# Reshaping a nanobody against a metal-sensing repressor

Our target is a metal-sensing transcriptional repressor from Bacillota, possibly just one domain of the protein. The site we are looking at is largely helical, with acidic side chains lying beside hydrophobic ones.

Here is the target: MTTPGPASCKEILQRLRTLKGHVTGVEKMIEEGADCSALLVQVAALDAILGRIRDYLLEEQLESCLREAAHLPEEDRSRRVHEVVSTWSKLLNKK

And here is our starting binder, a nanobody: QVQLQESGGGLVQAGGSLRLSCAASGITLRPPYSAWYRQTPGKQRERIAIIKLSGRTDYVDSVKGRFTISRDDAKNTMYLQMNSLIPEDTAVYYCNLLLIRDEELKDFWGRGTQVTVSS

Numbering runs sequentially along each chain, with no antibody scheme. Every structure and every change in binding comes from computation, and none from measurement.

At the outset, the binder's Arg30, Lys52 and Arg56 pair with the target's Asp55, Glu63 and Glu59, respectively, while nonpolar residues from all three CDR loops meet the hydrophobic surface. We compare each mutant with the working design, the best one so far. Substitutions are always in the binder.

## 1. K52Y

As a variant of the working design, K52Y is predicted to be a much weaker binder. Lys52, in CDR2, lies against the target's Glu59 and Glu63 and forms a salt bridge with the latter. The tyrosine mutant has no reliable pose. Plausibly, a bulky, neutral ring is a poor replacement for a flexible cation between carboxylates.

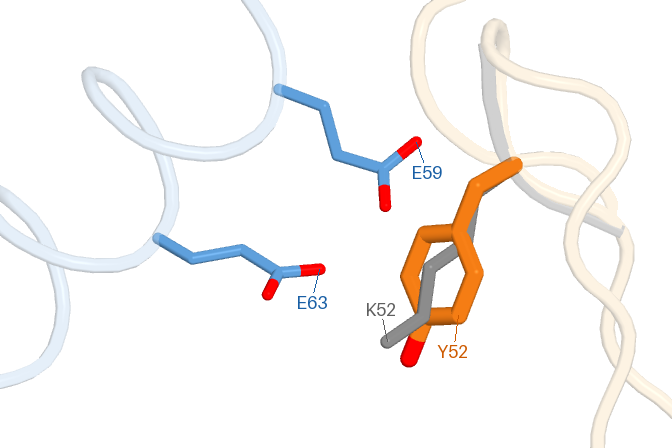
K52Y laid onto the earlier pose near the target's Glu59 and Glu63, with the old side chain gray, the new one orange and target residues blue. The close-ups each come from a single predicted structure, whose polar contacts are dashed; some don't hold up in repeat predictions, and the text doesn't count them.

## 2. R30I

Under R30I, modelled binding is worse. Arg30, in CDR1, makes a salt bridge with the target's Asp55, which isoleucine cannot do. We get no dependable complex to inspect, but the missing charge pair is the likely cause.

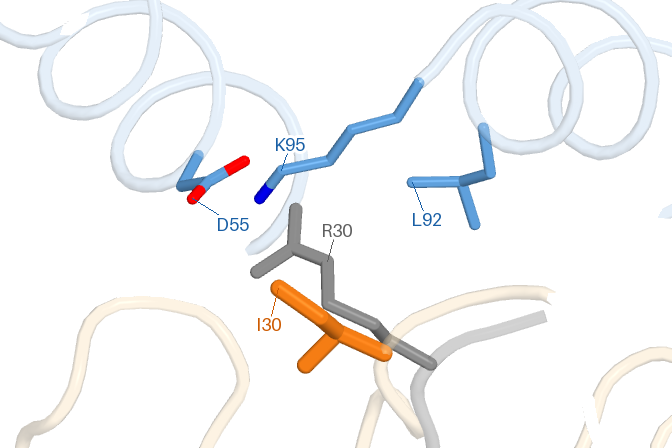
R30I with the target's Asp55, Leu92 and Lys95.

## 3. Y33R

With Y33R, predicted binding comes out about equal to that of the working design. Tyr33, in CDR1, touches the target's Leu62 and hydrogen-bonds to Glu63. Arginine gives up the leucine contact and forms a salt bridge with Glu63. That looks like an even trade, and we keep the tyrosine.

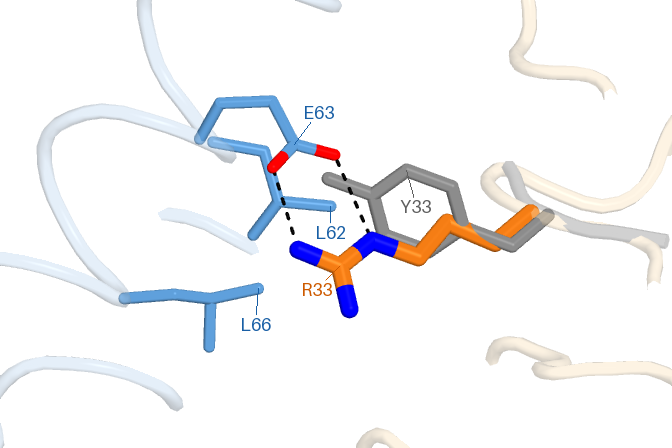
Y33R with the target's Leu62, Glu63 and Leu66.

## 4. R56Q

With R56Q, the computed affinity falls sharply. Arg56, in CDR2, hydrogen-bonds to the target's Ser8, rests against Tyr56 and forms a salt bridge with Glu59. With glutamine, the binder cannot be placed with confidence. Glutamine can still donate hydrogen bonds, so arginine's charge and reach are probably what matter.

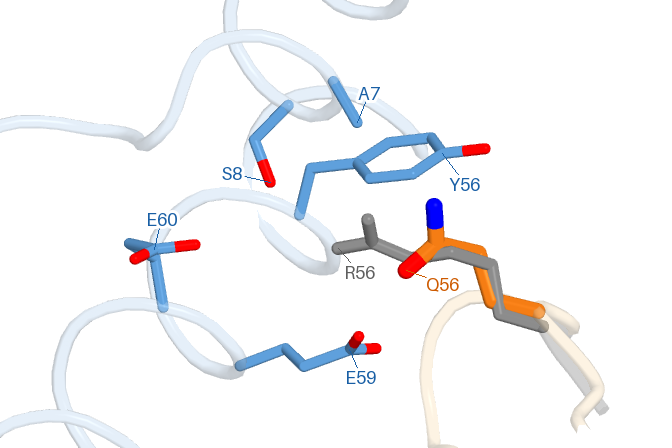
R56Q with the target's Ser8, Tyr56, Glu59 and Glu60.

## 5. L29F+L53I+S54I+I100D

The predicted consequence of L29F+L53I+S54I+I100D is greatly weakened binding, with no credible pose. In the working design, Leu29 meets the target's Leu92 and Asn93, and Leu53 meets Asp55, Leu58 and Trp88. Isoleucine at 54 removes a serine hydroxyl that bonds to the target's Glu59. Aspartate at 100 puts a charge where isoleucine touched the target's Val85 and Trp88. Both look costly, but we cannot apportion the blame.

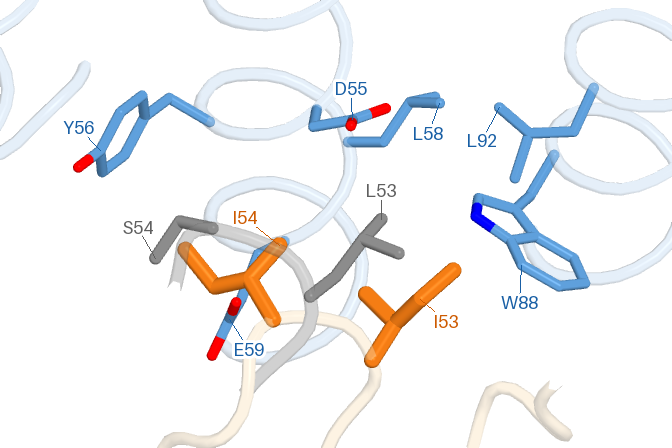
S54I and L53I with the target's Asp55, Tyr56, Leu58, Glu59 and Trp88.

## 6. R30L+L53Y+S54Q+L105V

With R30L+L53Y+S54Q+L105V, affinity is expected to decrease steeply. The binder loses its charged partner for the target's Asp55, enlarges neighboring CDR2 residues that sit against the helix, and shortens the CDR3 leucine touching the target's Val85. No trustworthy pose emerges, so crowding and lost contacts both remain possible explanations.

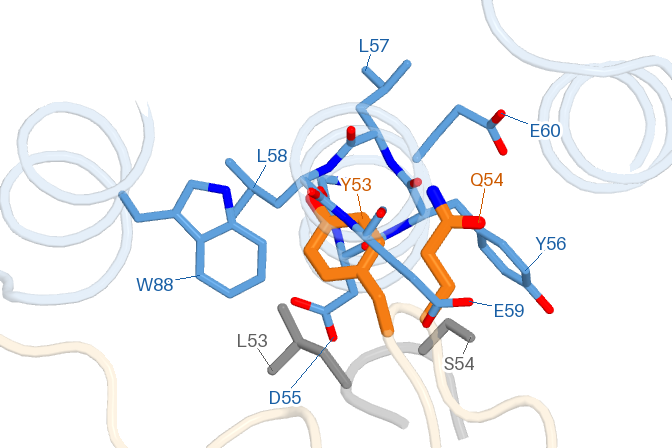
L53Y and S54Q laid onto the earlier pose, near the target's Asp55, Tyr56, Leu58, Glu59 and Trp88.

## 7. Y33L

Y33L is predicted to be a weaker binder than the working design, and its pose is uncertain. Leucine might still touch the target's Leu62, but it cannot hydrogen-bond to Glu63. Remember that arginine is tolerated here. Together, these mutants suggest that position 33 needs a polar group that reaches the glutamate.

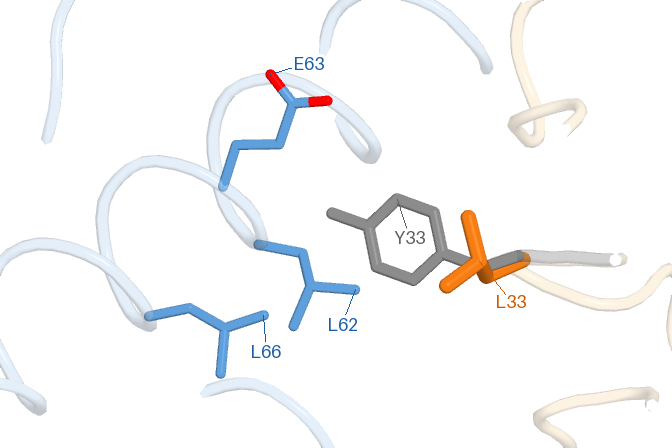
Y33L with the target's Leu62, Glu63 and Leu66.

## 8. L29P+R30Y+Y33R+L105D

Under L29P+R30Y+Y33R+L105D, computed binding is far worse, and no convincing complex forms. Y33R is neutral alone, so suspicion falls on the others or on the combination. Proline constrains CDR1 beside the target's Leu92, tyrosine forfeits the salt bridge to Asp55, and aspartate brings a charge to the nonpolar Val85.

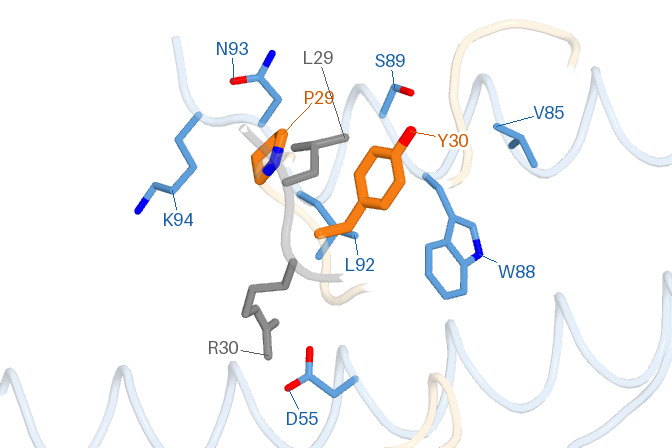
R30Y and L29P laid onto the earlier pose, near the target's Asp55, Trp88, Leu92 and Asn93.

## 9. R30G+P32S+Y33V+S54P

With R30G+P32S+Y33V+S54P, modelled binding comes out much weaker than for the working design. These substitutions remove side chains that bond to the target's Asp55, Glu63 and Glu59, along with the proline that touches its Leu62 and Trp88. Moving prolines and adding glycine may also reshape the loops. Without a reliable pose, we cannot separate these effects.

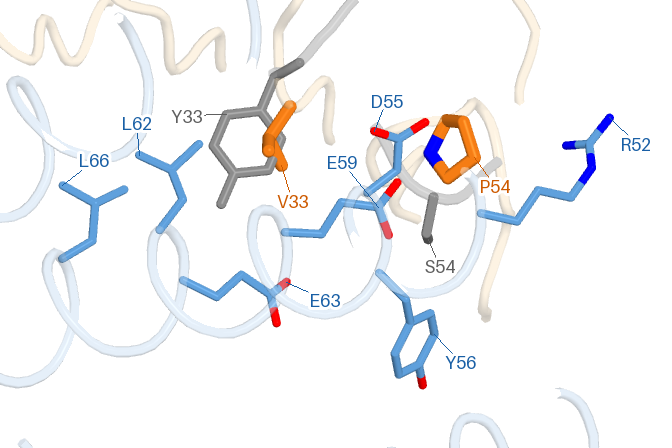
S54P and Y33V with the target's Tyr56, Glu59, Leu62 and Glu63.

## 10. L29I

With L29I, the predicted affinity stays about where it was. Isoleucine keeps the contact with the target's Leu92 but lets go of Asn93. Elsewhere, the binder's Pro32 leaves Leu62, Tyr33 loses its hydrogen bond to Glu63, and Glu103 fits less closely against His82. The contacts do not explain why those losses cost so little. We keep Leu29.

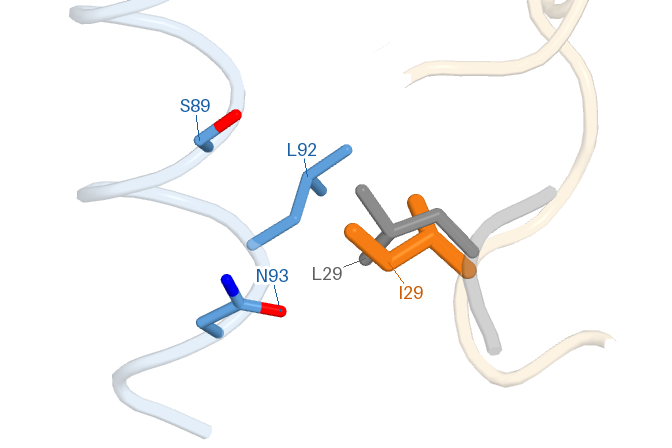
L29I with the target's Ser89, Leu92 and Asn93.

## 11. I27F+L29Y+E103H+L105F

The computed consequence of I27F+L29Y+E103H+L105F is strengthened binding. In CDR3, Leu105 touches only the target's Val85, whereas Phe105 spreads across Leu62, Val84, Val85 and Trp88. His103 gives up glutamate's hydrogen bond to the target's His82 and just grazes Val85. In CDR1, Tyr29 holds Leu92 but not Asn93, and position 27 has no steady partner before or after.

Meanwhile, the binder's Tyr33 gains the target's Leu66, Pro32 loses Leu62, and Ile100 loses Val85. An aromatic ring covering more hydrophobic surface is an attractive explanation, but no mutant isolates it. All four substitutions go into the new working design.

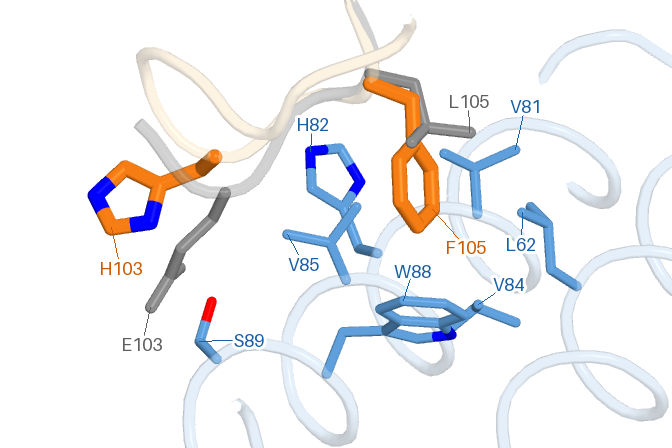
L105F and E103H with the target's Leu62, His82, Val84, Val85 and Trp88.

## 12. D102H

With D102H, affinity is expected to stay put. Neither aspartate nor histidine at this CDR3 position makes steady contact with the target, which probably explains the indifference. Asp102 stays.

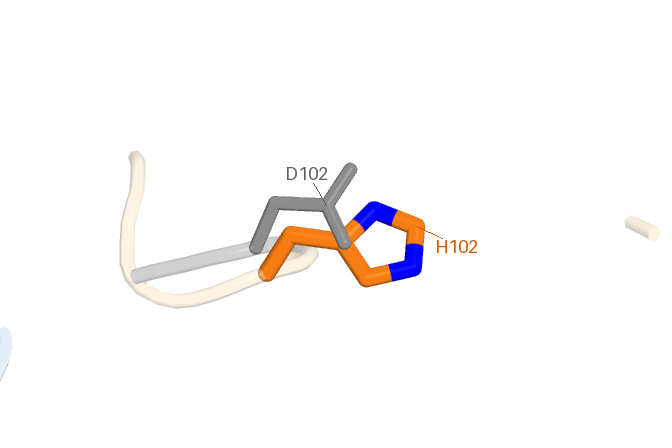
D102H, with no target residue close enough to be drawn.

## 13. K52R

K52R is predicted to be a much weaker binder than the working design. It preserves the positive charge beside the target's Glu59 and Glu63, yet the pose becomes unreliable. So charge alone seems insufficient. Since tyrosine also fares badly, the space may suit lysine's slim chain and compact tip better than a broad, flat group.

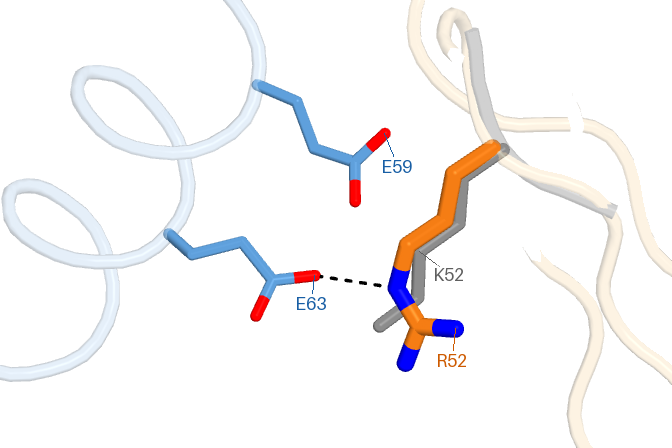
K52R with the target's Glu59 and Glu63.

## 14. P32I+Y33P+K52Y+F105L

Under P32I+Y33P+K52Y+F105L, modelled binding is far worse, with no dependable pose. The binder loses both Tyr33 and Lys52, its polar links to the target's Glu63. It also replaces the proline touching Trp88 and gives up the ring covering the patch around Val85. K52Y was already damaging alone, so we learn little about the other substitutions.

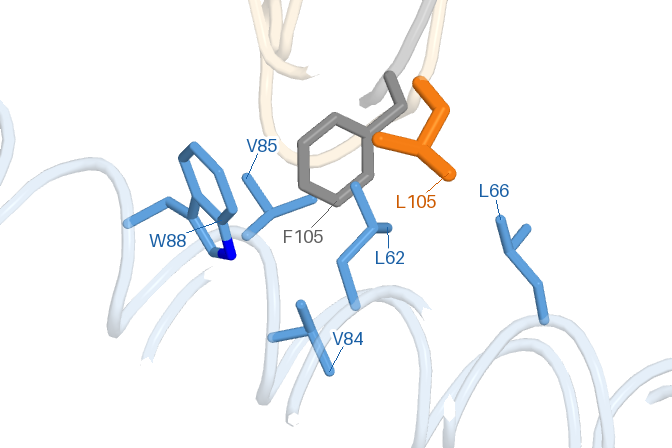
F105L laid onto the earlier pose, near the target's Leu62, Val84, Val85 and Trp88.

## 15. P32L

With P32L, predicted binding comes out much stronger than for the working design. Pro32 touches the target's Trp88; leucine instead lies along Glu59, Leu62 and Glu63, and the whole pose shifts. The binder's Phe27 and Thr28 now make backbone hydrogen bonds with the target's Lys94, and Phe27 also leans against it. In exchange, Tyr33 leaves the target's Leu62, Leu53 leaves Asp55, and Lys52 sits less snugly against Glu63, though its salt bridge survives.

Leucine offers more nonpolar reach and a freer backbone than proline, which may let CDR1 settle into this arrangement. This mutant becomes the working design.

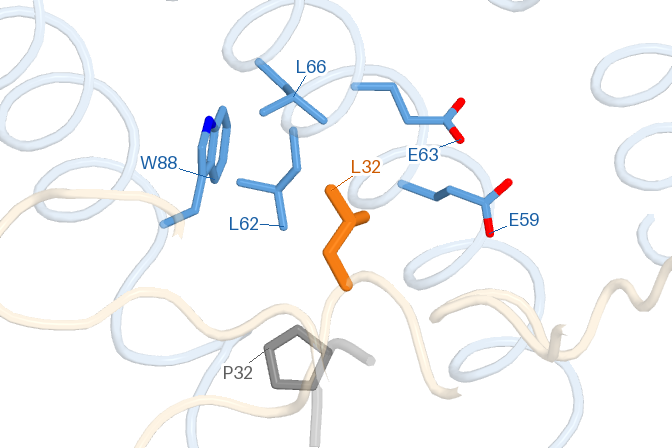
P32L with the target's Glu59, Leu62, Glu63 and Trp88.

## 16. Y29W

With Y29W, the computed affinity falls sharply. Tyr29 by now nestles among the target's Val85, Ser89, Leu92 and Asn93. Tryptophan keeps Ser89 and Leu92, trades the others for Trp88, and the pose moves. The binder's Leu32, Tyr33 and Leu53 pick up the target's Trp88, Leu62 and Asp55, respectively, but Phe27 and Thr28 lose Lys94. The larger ring seems to push CDR1 away from those backbone bonds.

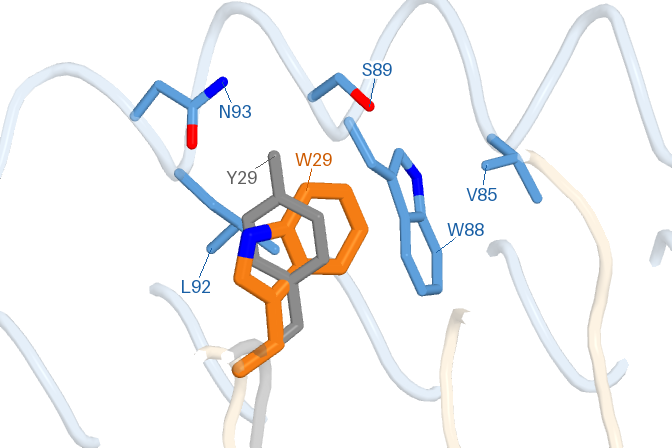
Y29W with the old binder laid onto the new pose, near the target's Val85, Trp88, Ser89, Leu92 and Asn93.

## 17. L32F+Y33N+S54G+D102E

The predicted consequence of L32F+Y33N+S54G+D102E is greatly weakened binding, and the placement is uncertain. Phenylalanine adds bulk where Leu32 fits against the target's Leu62. Asparagine may be too short to reach Glu63, and glycine removes the hydroxyl that bonds to Glu59. Asp102 only brushes the target's Ser78, so its replacement seems the least likely cause, though none is tested alone.

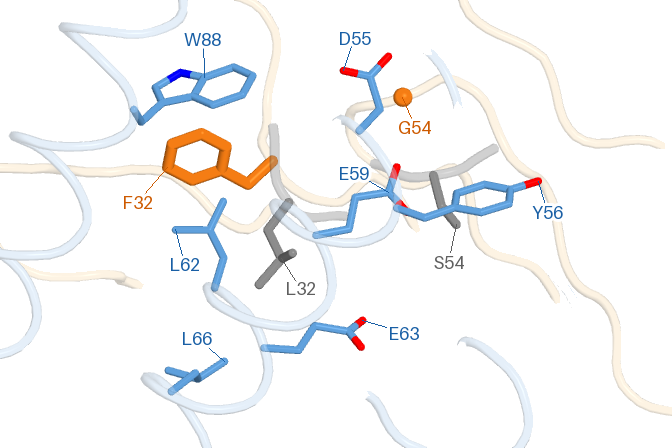
L32F and S54G with the target's Tyr56, Glu59, Leu62 and Glu63.

## 18. L53W

With L53W, affinity is expected to decrease steeply. Leu53 sits against the target's Leu58 and Glu59. Tryptophan touches Asp55, Leu58, Trp88 and Leu92, and hydrogen-bonds to Asp55. The binder's Leu32 and Ile100 also gain the target's Trp88, and Tyr33 regains Leu62. But the pose shifts, and Phe27 and Thr28 again lose Lys94. As with Y29W, extra local contact apparently cannot pay for displacing CDR1.

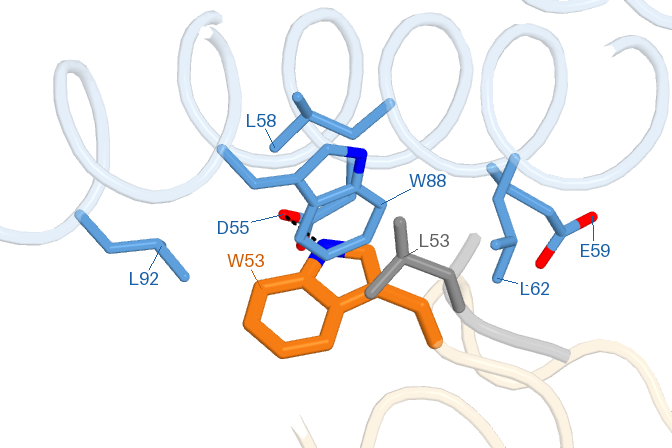
L53W with the target's Asp55, Leu58, Glu59, Trp88 and Leu92.

## What this target wants

The best design overall is mutant 15, carrying I27F+L29Y+P32L+E103H+L105F. It is predicted to bind far better than the starting nanobody, with moderate confidence in the modelled interface.

Here is its sequence: QVQLQESGGGLVQAGGSLRLSCAASGFTYRPLYSAWYRQTPGKQRERIAIIKLSGRTDYVDSVKGRFTISRDDAKNTMYLQMNSLIPEDTAVYYCNLLLIRDHEFKDFWGRGTQVTVSS

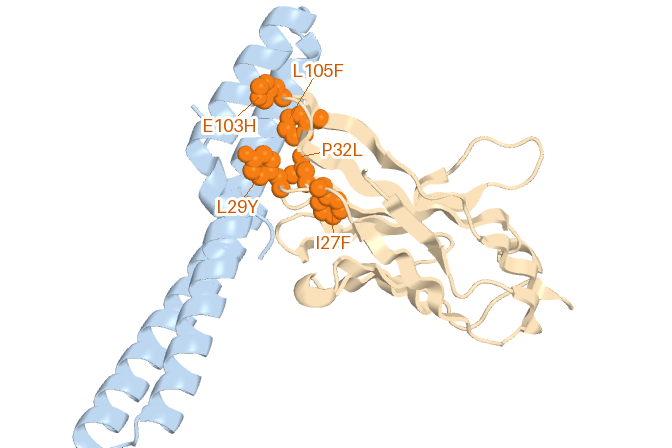
The final complex, with the target pale blue, the binder pale orange and the side chains that differ from the start as orange spheres.

First, the predictions favor positive and polar partners for the target's acidic helix: Arg30 for Asp55, Arg56 and Ser54 for Glu59, and specifically lysine at 52 for Glu63. Position 33 appears to need a long hydrogen-bond donor toward Glu63, either tyrosine or, in the starting design, arginine.

Second, they favor nonpolar side chains of the appropriate size. Leucine at 32 gives the clearest individual gain, with Leu53 against the target's Leu58 and Tyr29 beside its Leu92. In the final pose, the binder's Ile100 covers Leu62 and Val85, Phe105 covers Leu62, Cys65, Leu66 and Val81, and His103 hydrogen-bonds to His82. The case for Phe27, Tyr29, His103 and Phe105 rests mainly on their joint result, while position 102 looks permissive.

Finally, the predictions favor keeping the backbone of binder residues 27 and 28 against the target's Lys94. They argue against removing the positive charges, swapping Lys52 for arginine, putting a purely nonpolar residue at 33, or placing tryptophan at 29 or 53, where a bigger side chain comes with a shifted pose and the loss of that backbone grip.